Nanobody substitutions against bacteriophage lambda head decoration protein D

The target is bacteriophage lambda head decoration protein D, from Halomonadaceae: MTKINTVSAKGDSFLVHSDDYDVMFDALNVTVSGVAGDVLETSDAKVTDTSAEVLGILAEDTDGSQGNVRVMVRGNPTTVDAQKLNYNTSVAADIDALLEEKGIVAVNK

The starting binder is this nanobody, numbered sequentially along its chain: QLQLVESGGGLVQAGGSMRLSCAASRNIINLVLGWHRQAPGKQRELVAKIRGEILRYADSVKGRFTISRDNTKNTVYLQMNSLKVEDTAVYYCAAKERGVSGPYWGQGTQVTVSS

Predicted complex (target, then binder):
């Protein structure tokens, strides 16, 4: 059982410390505009009801032209609050299954 | 490139059945496949989706519609039973490939359910 409360030095929903943060997050050139919590299919698209893959969860707001932004792309496993995710027009259960393939477990559905 | 061609649409009386087919121009084994529909003046909506062995259906069609595929024929099907007038729409086949931005769409087939 890997369920734990996520605590950061700043009190947000990220995991326990910066070493796990650096392993779970990549700095990626995201070219779609979005806000933190948006689930991305690719670096240039949010998930939809046709999605076959997930890149990760956008960790900061972007207008799509800011170069590298942080995206949560993997867990070991790591829990996230599904109510804080933006599933766009997708089928949330399918997206959750794709996130789980990357070690990201959505809870509070 | 992937091309999708729908067939099987037409006019049917309410309570009737109809089977839609979608022929793909290449192998569909690793694709997420789906049927969407668009009624006049409405947004396109998901009807049914198949990813591997996982099937999803819109609530409005559960128990009446069945999605299936035949990988050897590169074809996906939508069996529609107990049709209702509100099922009237253009039905589109969709396929999504990993690493490709956006899905491939067919040109659509009209399904008209008369009372």
């Amino acid at each position: 059982m890997t369920k734990i409360n996520t605590v950061s030095a700043k009190g947000d929903s990220f995991l326990v410390h910066s070493d796990d943060y650096d392993v779970m997050f990549d700095a990626l050139n995201v070219t779609v505009s979005g806000v933190a919590g948006d689930v991305l299919e690719t670096s240039d698209a949010k998930v939809t009801d046709t999605s076959a893959e997930v890149l990760g969860i956008l960790a900061e707001d972007t207008d799509g032209s800011q170069g590298n932004v942080r995206v949560m792309v993997r867990g070991n496993p790591t829990t996230v609050d599904a109510q804080k995710l933006n599933y766009n027009t997708s089928v949330a259960a399918d997206i959750d299954a794709l996130l789980e393939e990357k070690g990201i477990v959505a809870v509070n559905k | 490139q992937l091309q999708l061609v729908e067939s099987g649409g037409g006019l049917v009386q309410a309570g009737g059945s109809m089977r839609l087919s979608c022929a793909a121009s290449r192998n569909i084994i690793n694709l997420v496949l789906g049927w969407h529909r668009q009624a006049p003046g409405k947004q396109r909506e998901l009807v049914a989706k198949i990813r591997g062995e996982i099937l999803r259906y819109a609530d409005s069609v559960k128990g009446r519609f069945t999605i299936s595929r035949d990988n050897t024929k590169n074809t996906v099907y939508l069996q529609m039973n107990s049709l209702k007038v509100e099922d009237t729409a253009v039905y589109y086949c969709a396929a999504k490939e990993r690493g490709v931005s956006g899905p491939y769409w067919g040109q659509g087939t009209q399904v008209t359910v008369s009372s």

All structures and binding outcomes here are computed predictions, not measurements.

1. What does R98H, in the binder's CDR3, do to the starting design? Predicted affinity falls. R98 lies against target A52 and E53, hydrogen-bonds to the A52 backbone and forms a salt bridge with target E101, whereas the mutant cannot be placed reliably. Histidine is shorter and mostly neutral, which probably suits this acidic patch less. The starting sequence remains the working design.

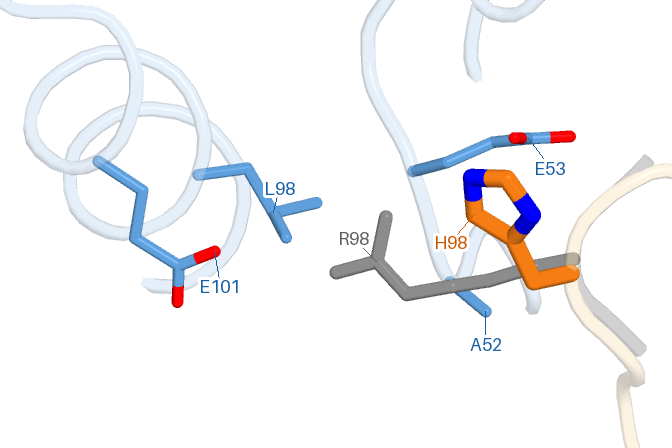
R98H beside target A52, E53, L98 and E101, with the old side chain gray, the new one orange and target residues blue. In every panel, a dashed line is a polar contact in that particular model; the text counts only contacts that most of the models share.

2. How does the CDR3 pair S101F+P103V fare? Predicted affinity falls sharply. Binder S101 only grazes target D44, while P103 rests on target T50. The mutant has no dependable modelled arrangement, and the pair alone cannot show which substitution is responsible.

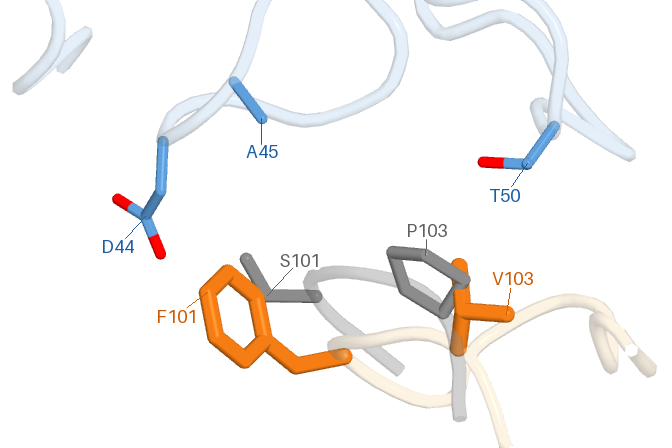
S101F+P103V with target D44, A45 and T50.

3. What follows from P103L alone? The result is a large fall in predicted affinity. Proline's contact with target T50 gives way to an uncertain placement. Since both mutants that replace P103 do badly, its rigid ring may help hold CDR3 in shape.

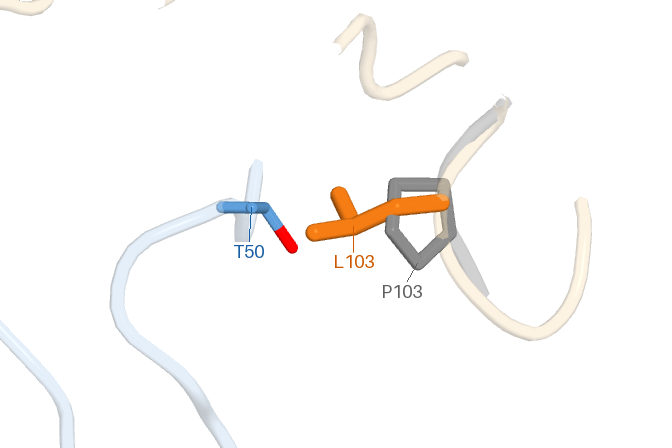
P103L, overlaid on the earlier design's pose, with target T50.

4. What happens with R56K+S101R, in CDR2 and CDR3? Predicted affinity falls a long way. Binder R56 forms a salt bridge with target D94, and S101 sits at the fringe near target D44. Although lysine keeps the charge and arginine adds another, no convincing complex emerges, so extra positive charge is apparently not enough.

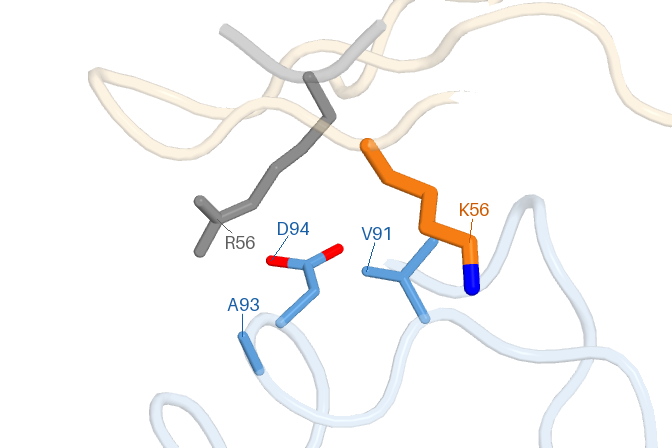
R56K with target V91, A93 and D94.

5. How does K96S+V100E, in CDR3, compare with the working design? Its predicted affinity falls steeply. Binder K96 pairs with target E41 and lies against T50, S51 and A52, while V100 brushes target E41 and E53. The mutant's position is unresolved, but removing a positive charge and adding a negative one near two glutamates could both hurt.

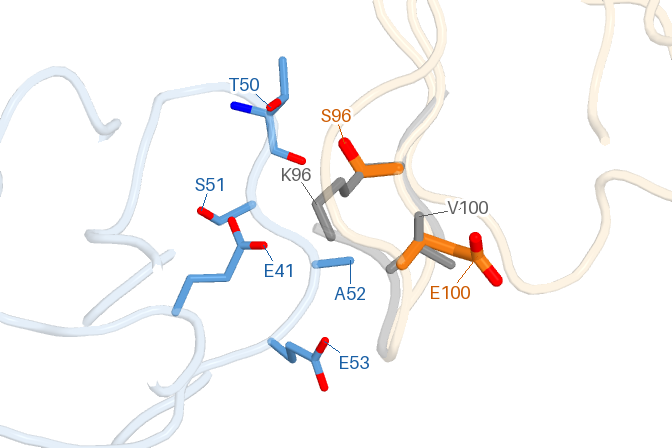
K96S+V100E, overlaid on the earlier design's pose, with target E41, T50, S51, A52 and E53.

6. What is the effect of R56F+R98K, in CDR2 and CDR3? Predicted affinity rises greatly. F56 gives up the salt bridge with target D94 but spreads across V91, A93 and D94, plausibly because its ring suits the two nonpolar residues. K98 stays against target A52 and E53, without arginine's backbone hydrogen bond or E101 salt bridge. Elsewhere, binder K49 gains a hydrogen bond to the target S51 backbone, and binder R51 gains contact with target L98. Neither substitution can be credited alone, and both enter the working design.

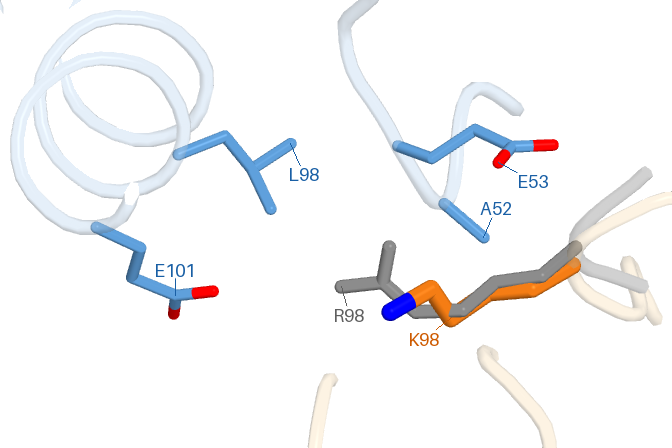
R98K with target A52, E53, L98 and E101.

7. What does K96M do in CDR3? Predicted affinity falls. Methionine still touches target T50 but loses lysine's salt bridge with E41 and its contact with A52. The two side chains are similar in length, which points to the charge as the useful feature.

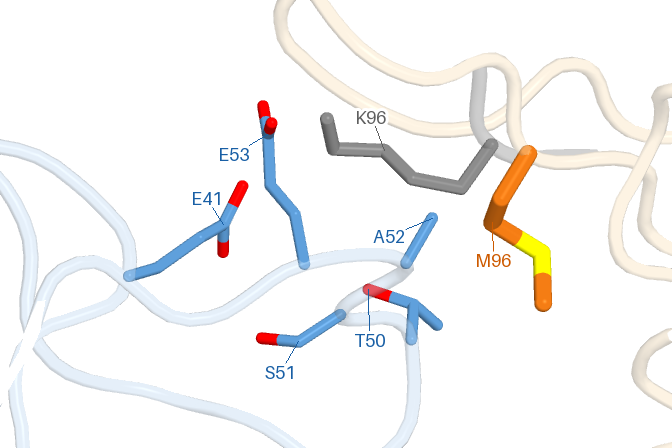
K96M with target E41, T50, S51, A52 and E53.

8. How does the CDR2 pair R51Y+F56R turn out? It brings a steep fall in predicted affinity. In the working design, R51 forms salt bridges with target D94 and E101 and touches L98, while F56 covers target V91, A93 and D94. The mutant has no trustworthy placement, and either substitution could be to blame.

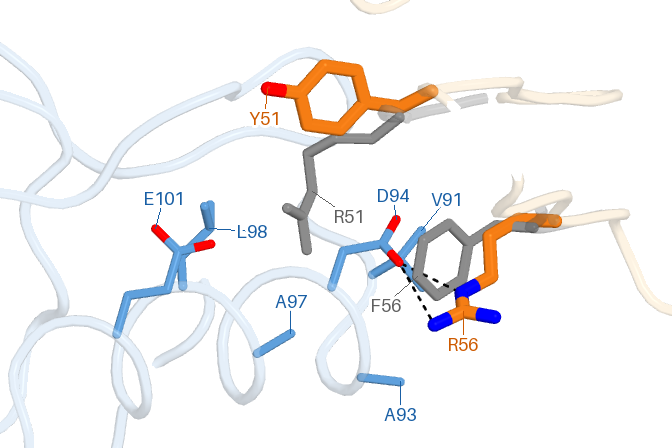
R51Y+F56R with target V91, A93, D94, A97, L98 and E101.

9. What about R51Y by itself? Predicted affinity falls heavily even with F56 present. The new contacts cannot be established, but neutral tyrosine cannot replace the salt bridges to target D94 and E101. That loss, perhaps with a poor fit of the ring, is the likely cause.

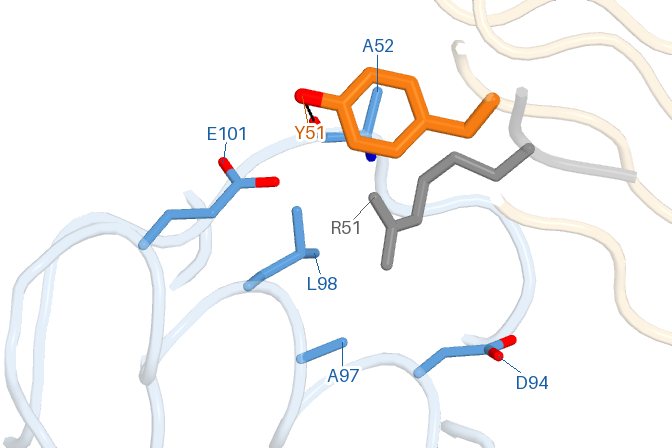
R51Y with target A52, D94, A97, L98 and E101.

10. Where does K98Y, in CDR3, take the design? Predicted affinity falls. Tyrosine meets target A52 and E53 just as lysine does. Binder L46 gains contact with target V91, while binder K96 loses its contact with target T50. As with R98H, the result suggests that a positive charge helps near E53.

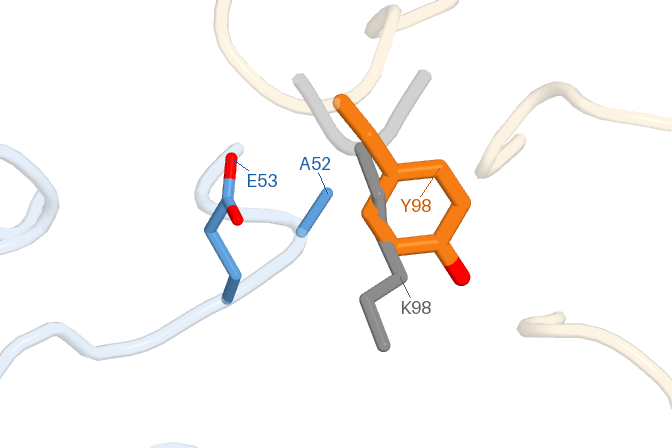
K98Y with target A52 and E53.

11. What comes of R51S+F56Y, in CDR2? There is a fall in predicted affinity. S51 scarcely reaches target D94, losing both salt bridges and the L98 contact. Y56 keeps target V91 but leaves A93 and D94. Both positions give up contacts, so their shares of the cost cannot be separated.

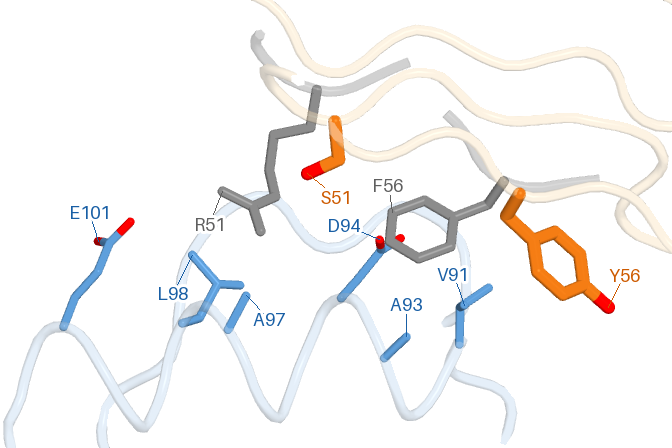
R51S+F56Y with target V91, A93, D94, A97, L98 and E101.

12. How does the design respond to K49Q, in CDR2? Predicted affinity falls sharply. K49 hydrogen-bonds to the backbone of target D49 and S51 and forms a salt bridge with D94, while the mutant finds no clear way to dock. Glutamine can donate hydrogen bonds, so the missing charge or reach probably matters.

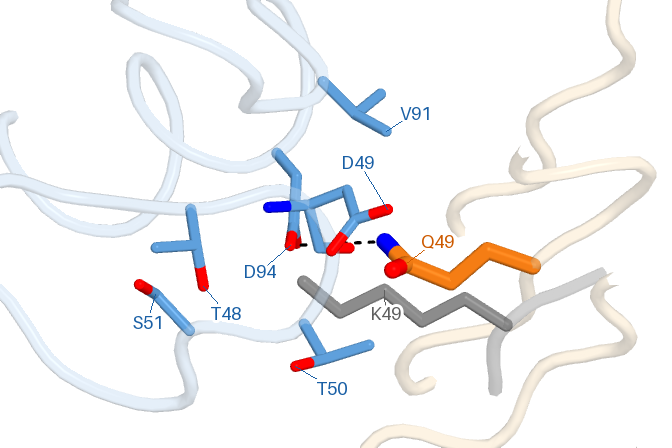
K49Q with target D49, T50, S51 and D94.

13. What does the CDR3 substitution K96V produce? Predicted affinity falls far below that of the working design. K96 engages target E41, T50 and A52, but the mutant's contacts are uncertain. Valine is uncharged like methionine and also short and branched, which may explain its greater cost.

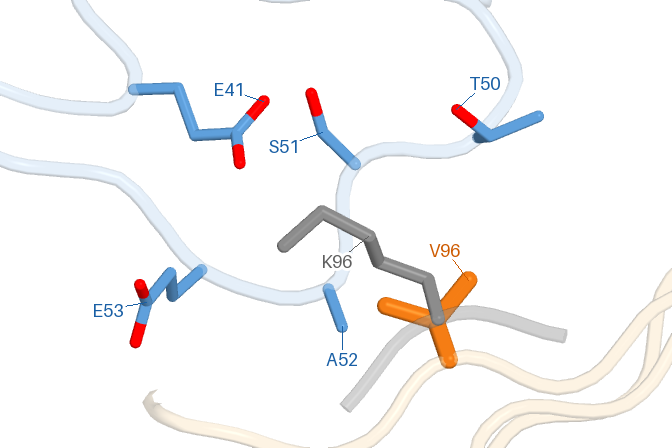
K96V with target E41, T50, S51, A52 and E53.

14. How does K49Y+K98V, spanning CDR2 and CDR3, perform? A large fall in predicted affinity follows. The mutant loses one lysine that engages target D49, S51 and D94 and another beside target A52 and E53, and it cannot be positioned with confidence. Losing either charge could contribute.

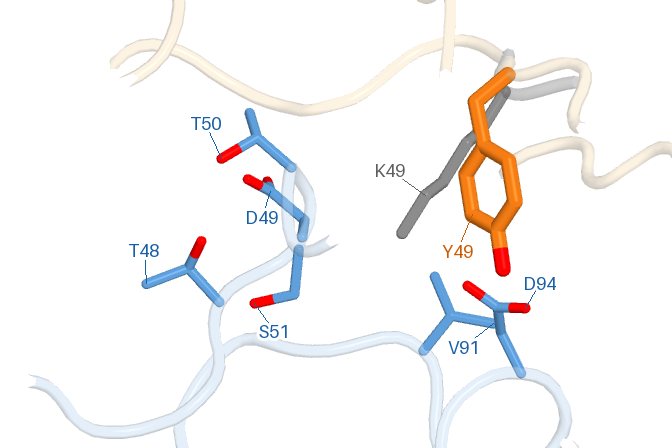
K49Y, overlaid on the earlier design's pose, with target D49, T50, S51 and D94.

15. What happens with K49M alone? Predicted affinity falls steeply. No reliable complex is modelled, and methionine can reproduce neither the hydrogen bonds to the target D49 and S51 backbone nor the D94 salt bridge. All the replacements tried here are consistent with a need for lysine's charged tip.

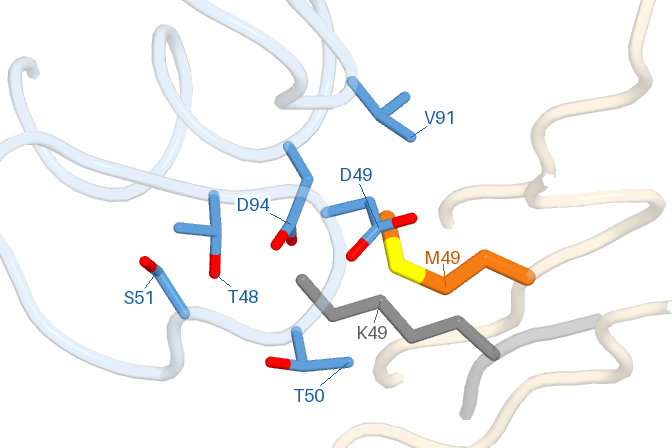
K49M with target D49, T50, S51 and D94.

16. What is the effect of I54L, in CDR2? Predicted affinity rises. I54 makes no consistent contact with the target, and L54 only skims target A97, so the contacts do not explain the gain. The substitution joins the working design.

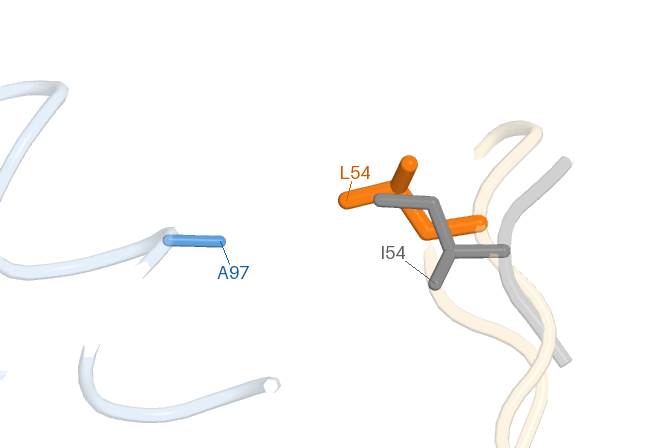
I54L with target A97.

17. How does F56S, in CDR2, fare? Predicted affinity falls greatly. Serine retains contact with target V91 but not A93 or D94. Binder R51 gains a hydrogen bond to the target D94 backbone and binder L54 settles against D94, yet these do not compensate. The broad nonpolar face of F56 appears important, and it stays.

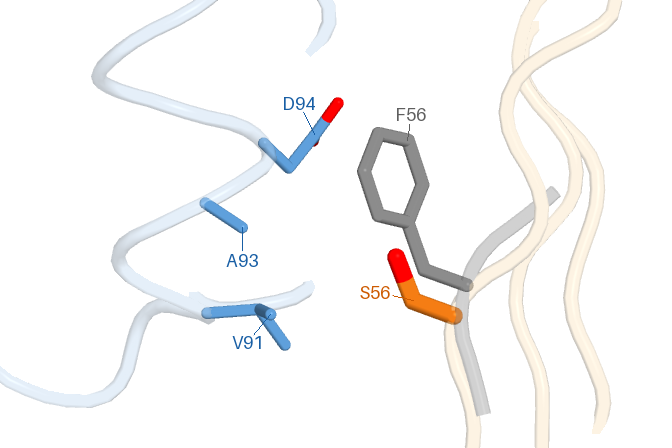
F56S with target V91, A93 and D94.

The best design overall carries I54L+R56F+R98K, with a confidently modelled interface and predicted affinity far above the start: QLQLVESGGGLVQAGGSMRLSCAASRNIINLVLGWHRQAPGKQRELVAKIRGELLFYADSVKGRFTISRDNTKNTVYLQMNSLKVEDTAVYYCAAKEKGVSGPYWGQGTQVTVSS

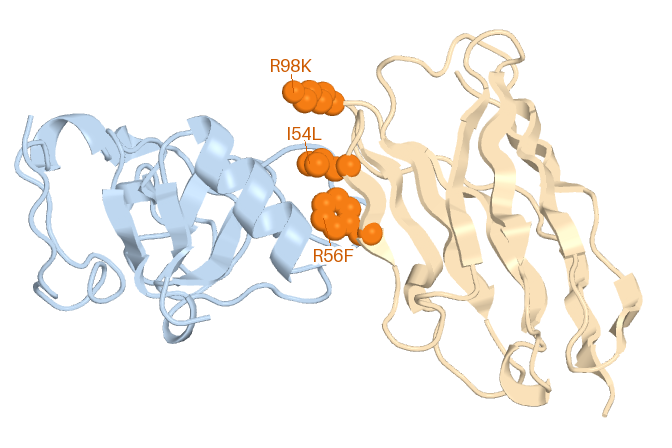
The final complex, with the target pale blue, the binder pale orange and the side chains of I54L+R56F+R98K as orange spheres.

The predictions favor a binder that meets this target's acidic residues with well-placed positive side chains. Binder K49 engages target D94 and the backbone of D49 and S51, binder R51 bridges target D94 and E101, and binder K96 pairs with target E41. At binder position 98, beside target A52 and E53, a positive side chain does better than the rings tried.

Alongside these charges, the predictions favor phenylalanine at binder position 56, over target V91, A93 and D94, and proline at 103, against target T50. Leucine is preferred to isoleucine at 54, for reasons that remain unclear. They disfavor neutral replacements at 49, 51, 96 and 98, shrinking F56 to serine, and replacing P103 with a branched aliphatic side chain.